# Antibody mutations at an interface with a Spiribacter H-NS protein

The target was an H-NS histone family protein from Spiribacter.

Target sequence: MDLSNYTIEQLDQIKKDIDKEIVNRKKENAKRAQQELKKVAESYGFNLADLVGGAPVRARKKAAAQFQNPNDASQTWSGRGRKPAWVKAWESAGRSIEDLRIA

Starting antibody Fv, with heavy (HC) and light (LC) chains each numbered sequentially: VH: QVQLVQSGAEVKETGESLNISCKVSGNSSTSYEISWVRQMPGNGLEWMGRIFLDSSRTNYRPSFQGHVTISADKSTSTAYLQWRSLKASDTAMYYCAREEEKEGPDGGANVYIDIWGQGTMVTVSS VL: EIVMTQSPLTLPVTPGAPASISCRSSQSLLNDNGNNFLDWYLQKPGQSPQLLIYLASKRASGVPDRFSGSGSGTDFTLKISRVEAEDVGVYYCMQYRRLRDFGQGTRLEIK

Backbone model:
């Protein structure tokens, strides 16, 4: 793809569309991976949940989001654990993390 | 250079609706927020609220929540401040302002509000 | 809301003299990374506001070095080392740690 033929606004829109597609494909890949893991466990006579020793694979919930990138809704963070790269980038530009808060 | 061009002055009566605009012109991304700031005659600056153009996400100062509506049209890079029913106390100068990314002392980028529109004077007679 | 309190509200200054404006916030503007989320603006008569200082102490592009900002947490100061006639106007501090709030303004006058 020759990026030199696009305006800055067009490049920004393309970047957003790419990010959305990547998120969707990751979701599909995660579903497929879970299905394959379940099939493999069953082929050996096990339930996948028994092998991982914890909550059912399909029931694992992500911690509630407290922060979201206003320029990419797919980027969220609970506020706990290690700061994501997009949060660090926001702060390194001299901006307040409270601009990202949604909860 | 990025500029904010606001719609022209308005003379209105109490109870009328109004929509004023703030157009971002120049070679710039829509990834920055736009704020609205009120200045009543003889008074200081008062932040009203903001919108992020990309997501249309808004935040309002509580005293303005429900009294005005901030919106945007991303395709035209334009933000709006809207009243459903004007009051005489809405008489003021209204500025829009936007963040700008500037190169910092060490070559890093810093984002801060540095771009202001020319202001829109709204006069509401009772 | 964070209450921003400026003093003095009116500041008459002899040309060439220093000037100092105080801004106090009702909550700390300092974050975990050591940044103070406070800006200083000047509104000259009949004009839109213009940025002077960001992150409490950094001069915006094109701002003369006679302007300096200092302070941390809840107490901030804008200093003009030598006031010139073009510095007349109203100075505002603004916090942006959580949403945004302006101070009442300080009108600088040449006496």
């Amino acid at each position: 793809m020759d990026l030199s033929n696009y305006t800055i606004e067009q490049l920004d829109q393309i970047k957003k569309d790419i990010d959305k597609e990547i998120v969707n494909r990751k979701k599909e890949n995660a579903k497929r991976a879970q299905q394959e893991l379940k099939k493999v466990a069953e082929s050996y006579g096990f339930n996948l949940a028994d092998l991982v020793g914890g909550a059912p694979v399909r029931a694992r919930k992500k911690a509630a989001a407290q922060f979201q990138n206003p320029n990419d809704a797919s980027q969220t963070w609970s506020g706990r654990g290690r700061k994501p790269a997009w949060v660090k980038a926001w702060e390194s530009a001299g901006r307040s993390i409270e601009d990202l808060r949604i909860a | 250079q990025v500029q904010l061009v606001q719609s022209g002055a308005e003379v209105k009566e109490t109870g009328e609706s109004l929509n004023i605009s703030c157009k971002v012109s120049g070679n710039s991304s829509t990834s920055y927020e736009i704020s609205w700031v009120r200045q009543m005659p003889g008074n200081g600056l008062e932040w009203m609220g903001r919108i992020f153009l990309d997501s249309s996400r808004t935040n309002y100062r509580p005293s303005f929540q429900g009294h005005v509506t901030i919106s945007a049209d991303k395709s035209t890079s334009t933000a709006y401040l809207q009243w459903r029913s004007l009051k005489a106390s809405d008489t003021a100068m209204y500025y829009c302002a936007r963040e700008e990314e500037k190169e910092g002392p060490d070559g890093g980028a810093n984002v801060y509000i540095d771009i202001w529109g020319q202001g829109t004077m709204v006069t509401v007679s009772s | 809301e964070i209450v921003m309190t400026q003093s003095p509200l009116t500041l008459p200054v002899t040309p060439g003299a220093p000037a100092s404006i105080s801004c106090r916030s009702s909550q700390s503007l300092l974050n975990d990374n050591g940044n103070n989320f406070l800006d200083w603006y000047l509104q000259k008569p009949g004009q839109s506001p213009q940025l002077l200082i960001y992150l409490a102490s950094k001069r915006a592009s094109g701002v003369p070095d006679r302007f300096s900002g200092s302070g941390s947490g809840t107490d901030f100061t804008l200093k003009i080392s030598r006031v010139e006639a073009e510095d007349v106007g109203v100075y505002y501090c603004m916090q942006y740690r959580r949403l945004r709030d302006f101070g009442q303004g300080t009108r600088l006058e040449i006496k």

All structures and binding outcomes described here were computational predictions, not measurements.

## The heavy-chain loops around target Pro70 and Asn71

Design 1 introduced HC S31N at a serine that grazed target Asn71 and Arg95. It ranked worse than the starting antibody. The complex could not be modelled reliably, leaving the cause unclear.

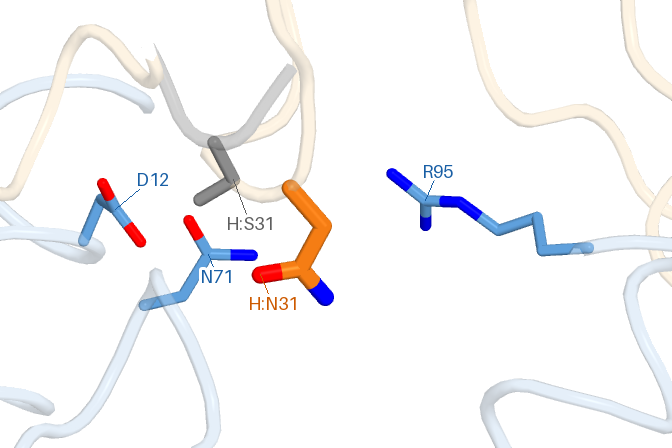
HC S31N overlaid on the earlier pose, with the old side chain gray, the new one orange, and target Asp12, Asn71 and Arg95 blue. Here and below, any dashes link polar atoms that lie close in one sampled model; only those that persist from model to model count as bonds in the text.

Design 2 made HC S55T, where serine hydrogen-bonded to the backbone of target Pro70. The mutation was predicted to be deleterious. Threonine retained a hydroxyl, but no dependable model showed how its added methyl group was accommodated.

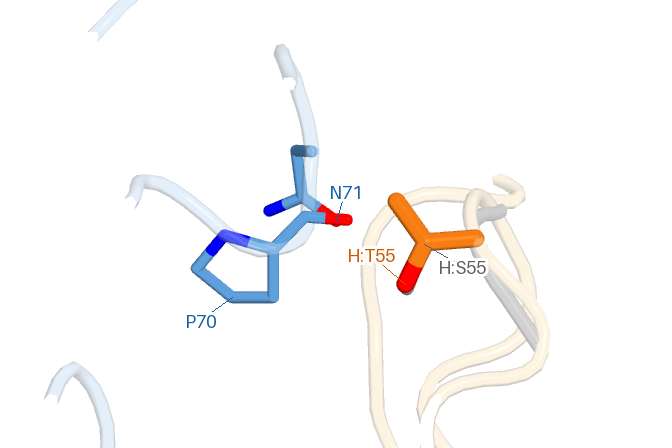
HC S55T overlaid on the earlier pose, beside target Pro70 and Asn71.

Design 3 combined HC D54A, HC N110L and LC N35F. The original residues had only glancing target contacts: HC Asp54 with Pro70 and Asn71, HC Asn110 with Ala93 and Gly94, and LC Asn35 with Glu91. The design scored far above the start and became the current lead. HC Ala54 now packed against target Asn71, HC Leu110 against Ala93, and LC Phe35 against Gly94. Replacing loosely engaged polar groups with nonpolar packing probably helped, although no mutation could be credited individually.

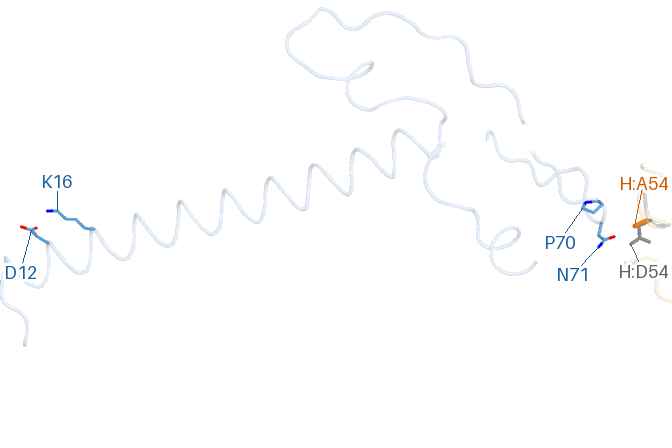
HC D54A with target Asp12, Lys16, Pro70 and Asn71.

## Contacts along target Ala93 to Asp99

Design 4 added HC R50H and LC R97S to that lead. HC Arg50 had packed against target Asp99 and formed a salt bridge with it, while the LC Arg97 backbone hydrogen-bonded to target Ser96. The pair ranked far worse and gave no reliable complex. Histidine, shorter and mostly uncharged, probably could not sustain the salt bridge, though the LC mutation may also have contributed.

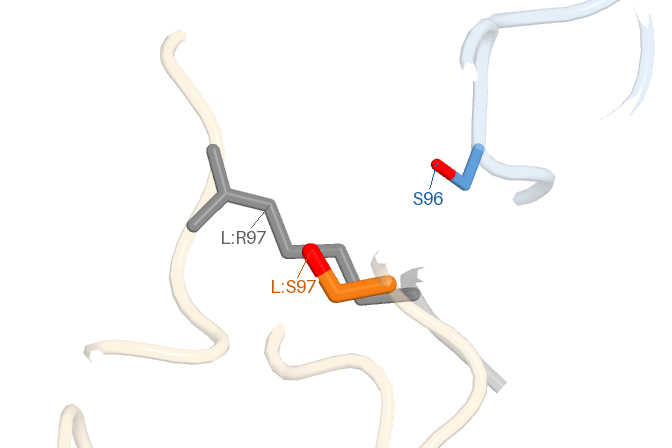
LC R97S beside target Ser96.

Design 5 comprised HC V111Q, LC F37N and LC Y96M. HC Val111 had shared a backbone hydrogen bond with target Ala93 and rested against Arg95. LC Phe37 covered target Gly94, Arg95 and Ser96, while LC Tyr96 brushed Gly94 and Ser96. The combination was predicted to be strongly deleterious, and its placement was uncertain. Loss of nonpolar packing around target Arg95 was one plausible cause.

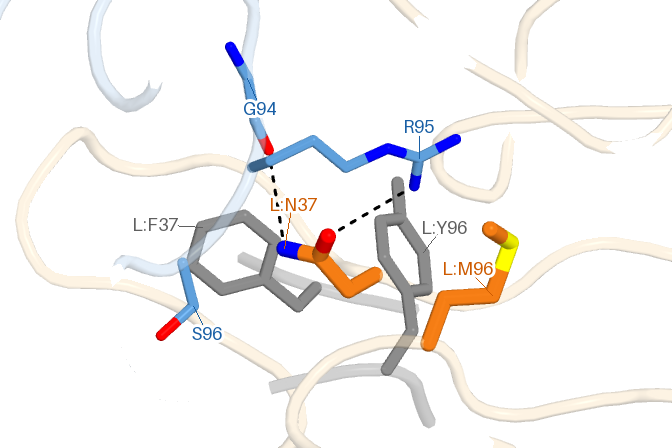
LC F37N and LC Y96M with target Gly94, Arg95 and Ser96.

Design 6 carried HC F52R, LC F37V and LC R97M. HC Phe52 had packed against target Pro70 and Trp90, and the LC residues engaged the target's Gly94 to Ser96 loop. It scored far below the current lead, without a trustworthy pose. Removing aromatic rings from both patches may have cost too much packing surface.

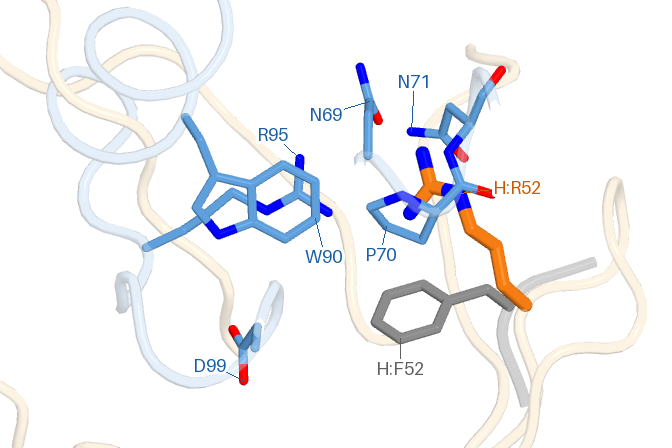
HC F52R overlaid on the earlier pose, with target Asn69, Pro70, Asn71, Trp90, Arg95 and Asp99.

Design 7 joined HC T30R, at a residue skimming target Asn71, with HC V111L and LC R97K, at residues whose backbones bonded to target Ala93 and Ser96, respectively. It ranked far worse. No convincing complex emerged, and the earlier contacts did not explain the decline, since backbone bonds could in principle have survived these conservative substitutions.

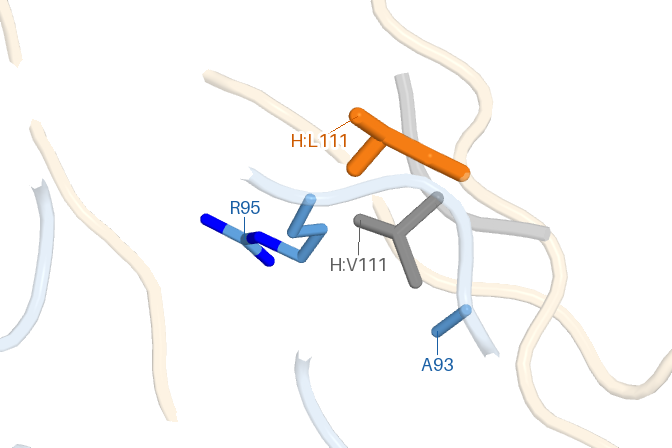
HC V111L with target Ala93 and Arg95.

Design 8 paired HC R50H with LC F37Y, changing the salt-bridge partner of target Asp99 and the ring over target Gly94 to Ser96. The predicted effect was strongly deleterious, with the binding geometry unresolved. A lost charge pair, a poorly accommodated tyrosine hydroxyl, or both could have been responsible.

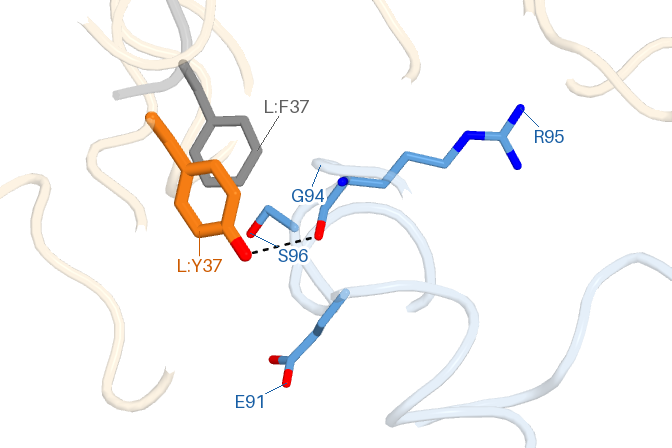
LC F37Y with target Glu91, Gly94, Arg95 and Ser96.

Design 9 altered the same contacts through HC R50D and LC F37R. It scored far below the current lead and could not be placed with confidence. Aspartate would be expected to repel target Asp99, while the new arginine would bring positive charge near target Arg95.

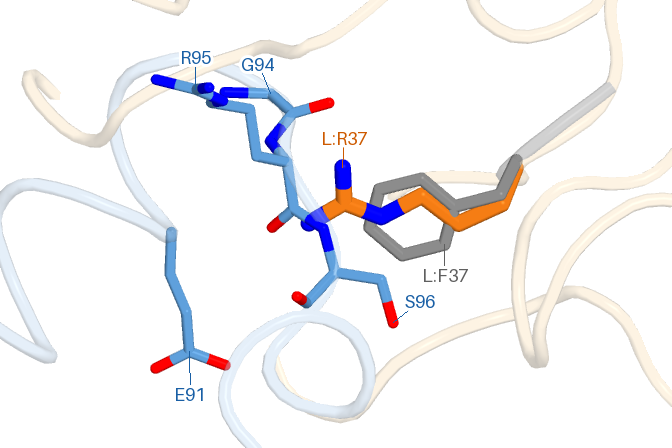
LC F37R overlaid on the earlier pose, with target Glu91, Gly94, Arg95 and Ser96.

Design 10 combined HC F52S, HC S55T and LC F37Y. On the target, HC Phe52 had contacted Pro70 and Trp90, HC Ser55 had bonded to and packed against Pro70, and LC Phe37 had covered Gly94 to Ser96. The design ranked far worse, with no dependable structure. Serine probably could not replace the phenyl ring's packing, but its effect was not isolated.

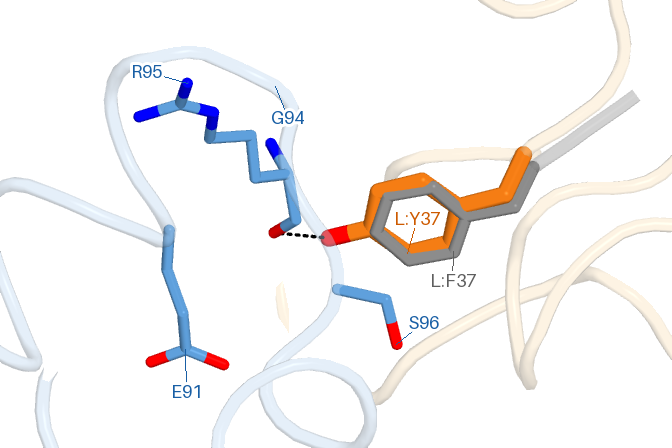
LC F37Y beside target Glu91, Gly94, Arg95 and Ser96.

## The target's loop backbones and their surroundings

Design 11 introduced HC R57M and LC R98S. HC Arg57 had hydrogen-bonded to the backbones of target Gln68 and Asp99 and touched Pro70, while LC Arg98 lay against target Glu98. The pair was predicted to be neutral, and design 3 remained the current lead. HC Met57 packed against target Pro70 and Leu100, LC Ser98 scarcely reached Glu98, and HC Ser31 and HC Ala54 lost their respective hydrogen bond and packing with target Asn71. The methionine's hydrophobic contacts may have offset the losses.

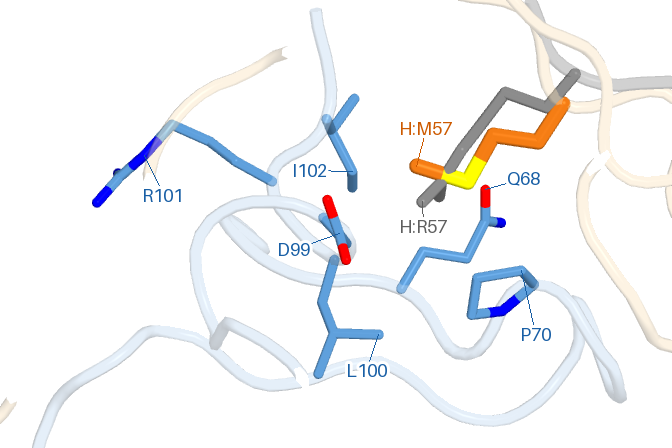
HC R57M with target Gln68, Pro70, Asp99, Leu100, Arg101 and Ile102.

Design 12 made LC Y96R alone, replacing a tyrosine in marginal contact with target Gly94 and Ser96. It ranked better and became the current lead. The arginine hydrogen-bonded to the backbone of target Gly94, suggesting that a long, flexible donor reached a carbonyl that tyrosine had left unused.

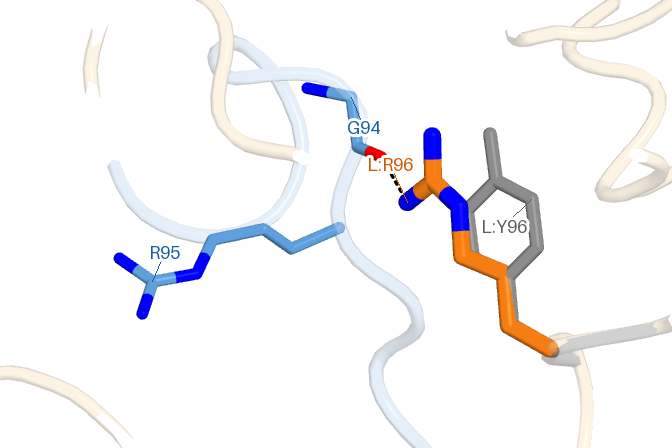
LC Y96R with target Gly94 and Arg95.

Design 13 paired HC A54F, at an alanine packed against target Asn71, with LC L55E, at a leucine grazing target Gly94. It scored far below the current lead. Both new residues kept those contacts, which therefore did not explain the result. Crowding by the ring or an unfavorably placed carboxylate remained possible.

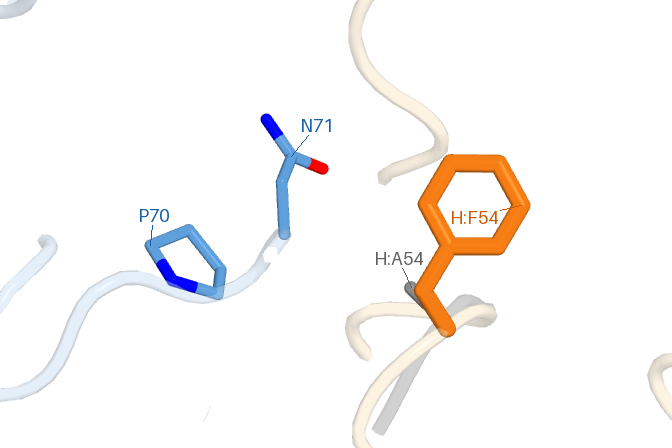
HC A54F with target Pro70 and Asn71.

Design 14 comprised HC E99T, LC N33Y and LC F37W. HC Glu99 had formed a salt bridge with target Arg95, LC Asn33 lightly touched target Glu91, and LC Phe37 lay across target Gly94 to Ser96. The set was predicted to be strongly deleterious and yielded no credible pose. Removing the counter-charge to target Arg95 while enlarging the ring beside it may have disrupted the fit.

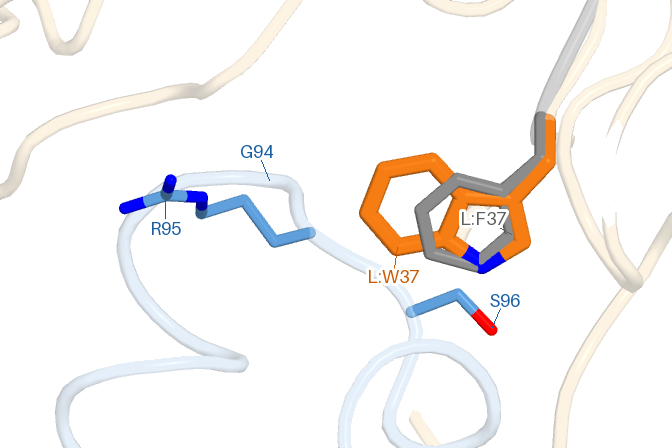
LC F37W overlaid on the earlier pose, with target Gly94, Arg95 and Ser96.

Design 15 combined HC S55T, at the serine bonded to the target Pro70 backbone, with HC Y112A, at a tyrosine lacking persistent target contact. It scored above the current lead and replaced it. HC Thr55 kept the hydrogen bond and packed against target Pro70 and Asn71, and HC Phe52 regained contact with target Trp90. Because HC S55T alone had ranked worse in the starting antibody, any benefit from its methyl group apparently depended on context. Alternatively, HC Y112A may have helped indirectly.

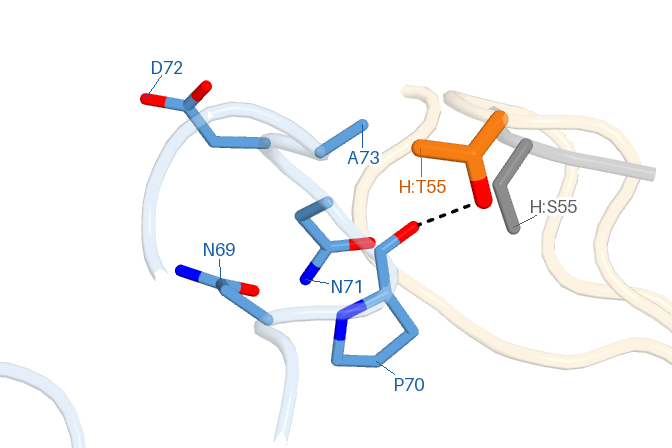
HC S55T with target Asn69, Pro70, Asn71, Asp72 and Ala73.

Design 16 carried HC S31T, HC R57L and LC L55Q. The HC Ser31 backbone had bonded to target Asn71 and Arg95, and LC Leu55 grazed target Gly94. HC Arg57 had bonded to the target backbone at Gln68 and Asp99 and packed against Pro70 and Ile102. The design ranked worse. HC Thr31 merely packed against target Asn71 and HC Leu57 against Gln68 and Pro70, while LC Gln55 brushed Ala93 and Gly94. The new packing may have compensated for lost hydrogen bonds less well than methionine had in design 11.

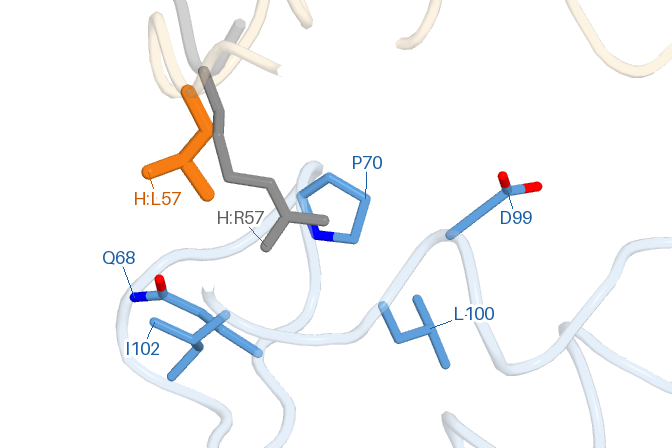
HC R57L with target Gln68, Pro70, Asp99, Leu100 and Ile102.

## HC CDR3 and the flanking arginines

Design 17 introduced HC L110F, HC V111Y and LC R98N at residues packed against target Ala93, Arg95 and Glu98, respectively. It ranked level with the current lead and was not retained. Those contacts persisted, and HC Tyr111 both kept the backbone bond to target Ala93 and packed against it. Elsewhere, LC Phe35 gained packing with target Ser92 and LC Leu55 with Gly94, but HC Phe52 lost target Trp90, and HC Ser31 traded its Asn71 hydrogen bond for packing. Gains and losses apparently cancelled.

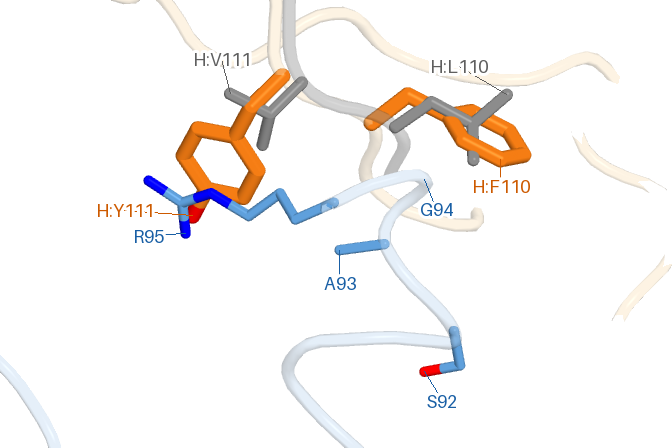
HC V111Y and HC L110F with target Ser92, Ala93, Gly94 and Arg95.

Design 18 combined HC R57M, HC A109T and HC D114A. HC Arg57 had bridged the target backbone at Gln68 and Asp99, HC Ala109 skimmed target Ser92 and Ala93, and HC Asp114 made no lasting target contact. The mutations were predicted to be neutral together and were not carried forward. HC Met57 again packed against target Pro70 and Leu100, while contacts at the other mutated sites were unchanged. HC Arg50 gained a bond to the target Asp99 backbone and HC Thr55 gained packing with Asp72, possibly helping to compensate for the missing arginine.

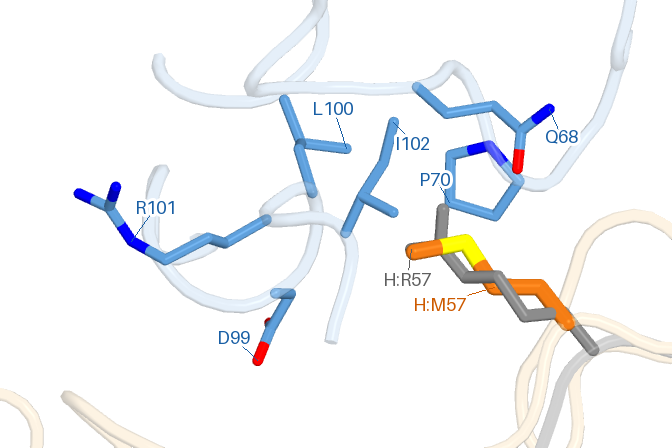
HC R57M beside target Gln68, Pro70, Asp99, Leu100, Arg101 and Ile102.

## The interface as a whole

Design 15 was the best overall, ranking far better than the start with a confidently predicted interface. It carried HC D54A, S55T, N110L and Y112A, together with LC N35F and Y96R.

Final sequence: VH: QVQLVQSGAEVKETGESLNISCKVSGNSSTSYEISWVRQMPGNGLEWMGRIFLATSRTNYRPSFQGHVTISADKSTSTAYLQWRSLKASDTAMYYCAREEEKEGPDGGALVAIDIWGQGTMVTVSS VL: EIVMTQSPLTLPVTPGAPASISCRSSQSLLNDNGFNFLDWYLQKPGQSPQLLIYLASKRASGVPDRFSGSGSGTDFTLKISRVEAEDVGVYYCMQRRRLRDFGQGTRLEIK

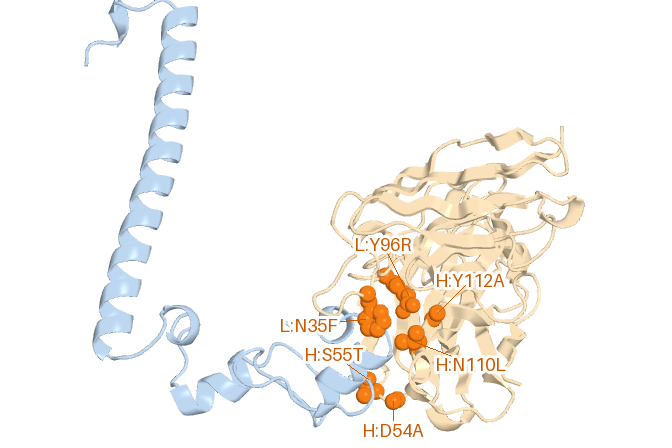
The final complex, with the target pale blue, the antibody pale orange, and side chains differing from the start as orange spheres.

The predictions favored complementary charges flanked by aromatic packing: HC Arg50 and LC Arg100 for target Asp99, HC Glu99 for target Arg95, HC Phe52 against target Pro70 and Trp90, and LC Phe37 across target Gly94 to Ser96. Around this core, they favored small HC Ala54 and hydroxyl-bearing HC Thr55 beside target Pro70 and Asn71, and a nonpolar residue at HC 110 against target Ala93. Target Gly94 suited a ring at LC 35 and a long hydrogen-bond donor at LC 96, where arginine gave the only gain traced to a single mutation.

In the combinations tested, the predictions tolerated methionine at HC 57, aromatics at HC 110 and 111, and smaller polar residues at LC 98. They strongly disfavored bulk at HC 54 combined with an acid at LC 55, as well as every design replacing HC Arg50, HC Phe52, HC Glu99, LC Phe37 or LC Arg97. None of those residues was mutated alone, but the predictions favored preserving them and adding contacts from loosely engaged neighboring positions.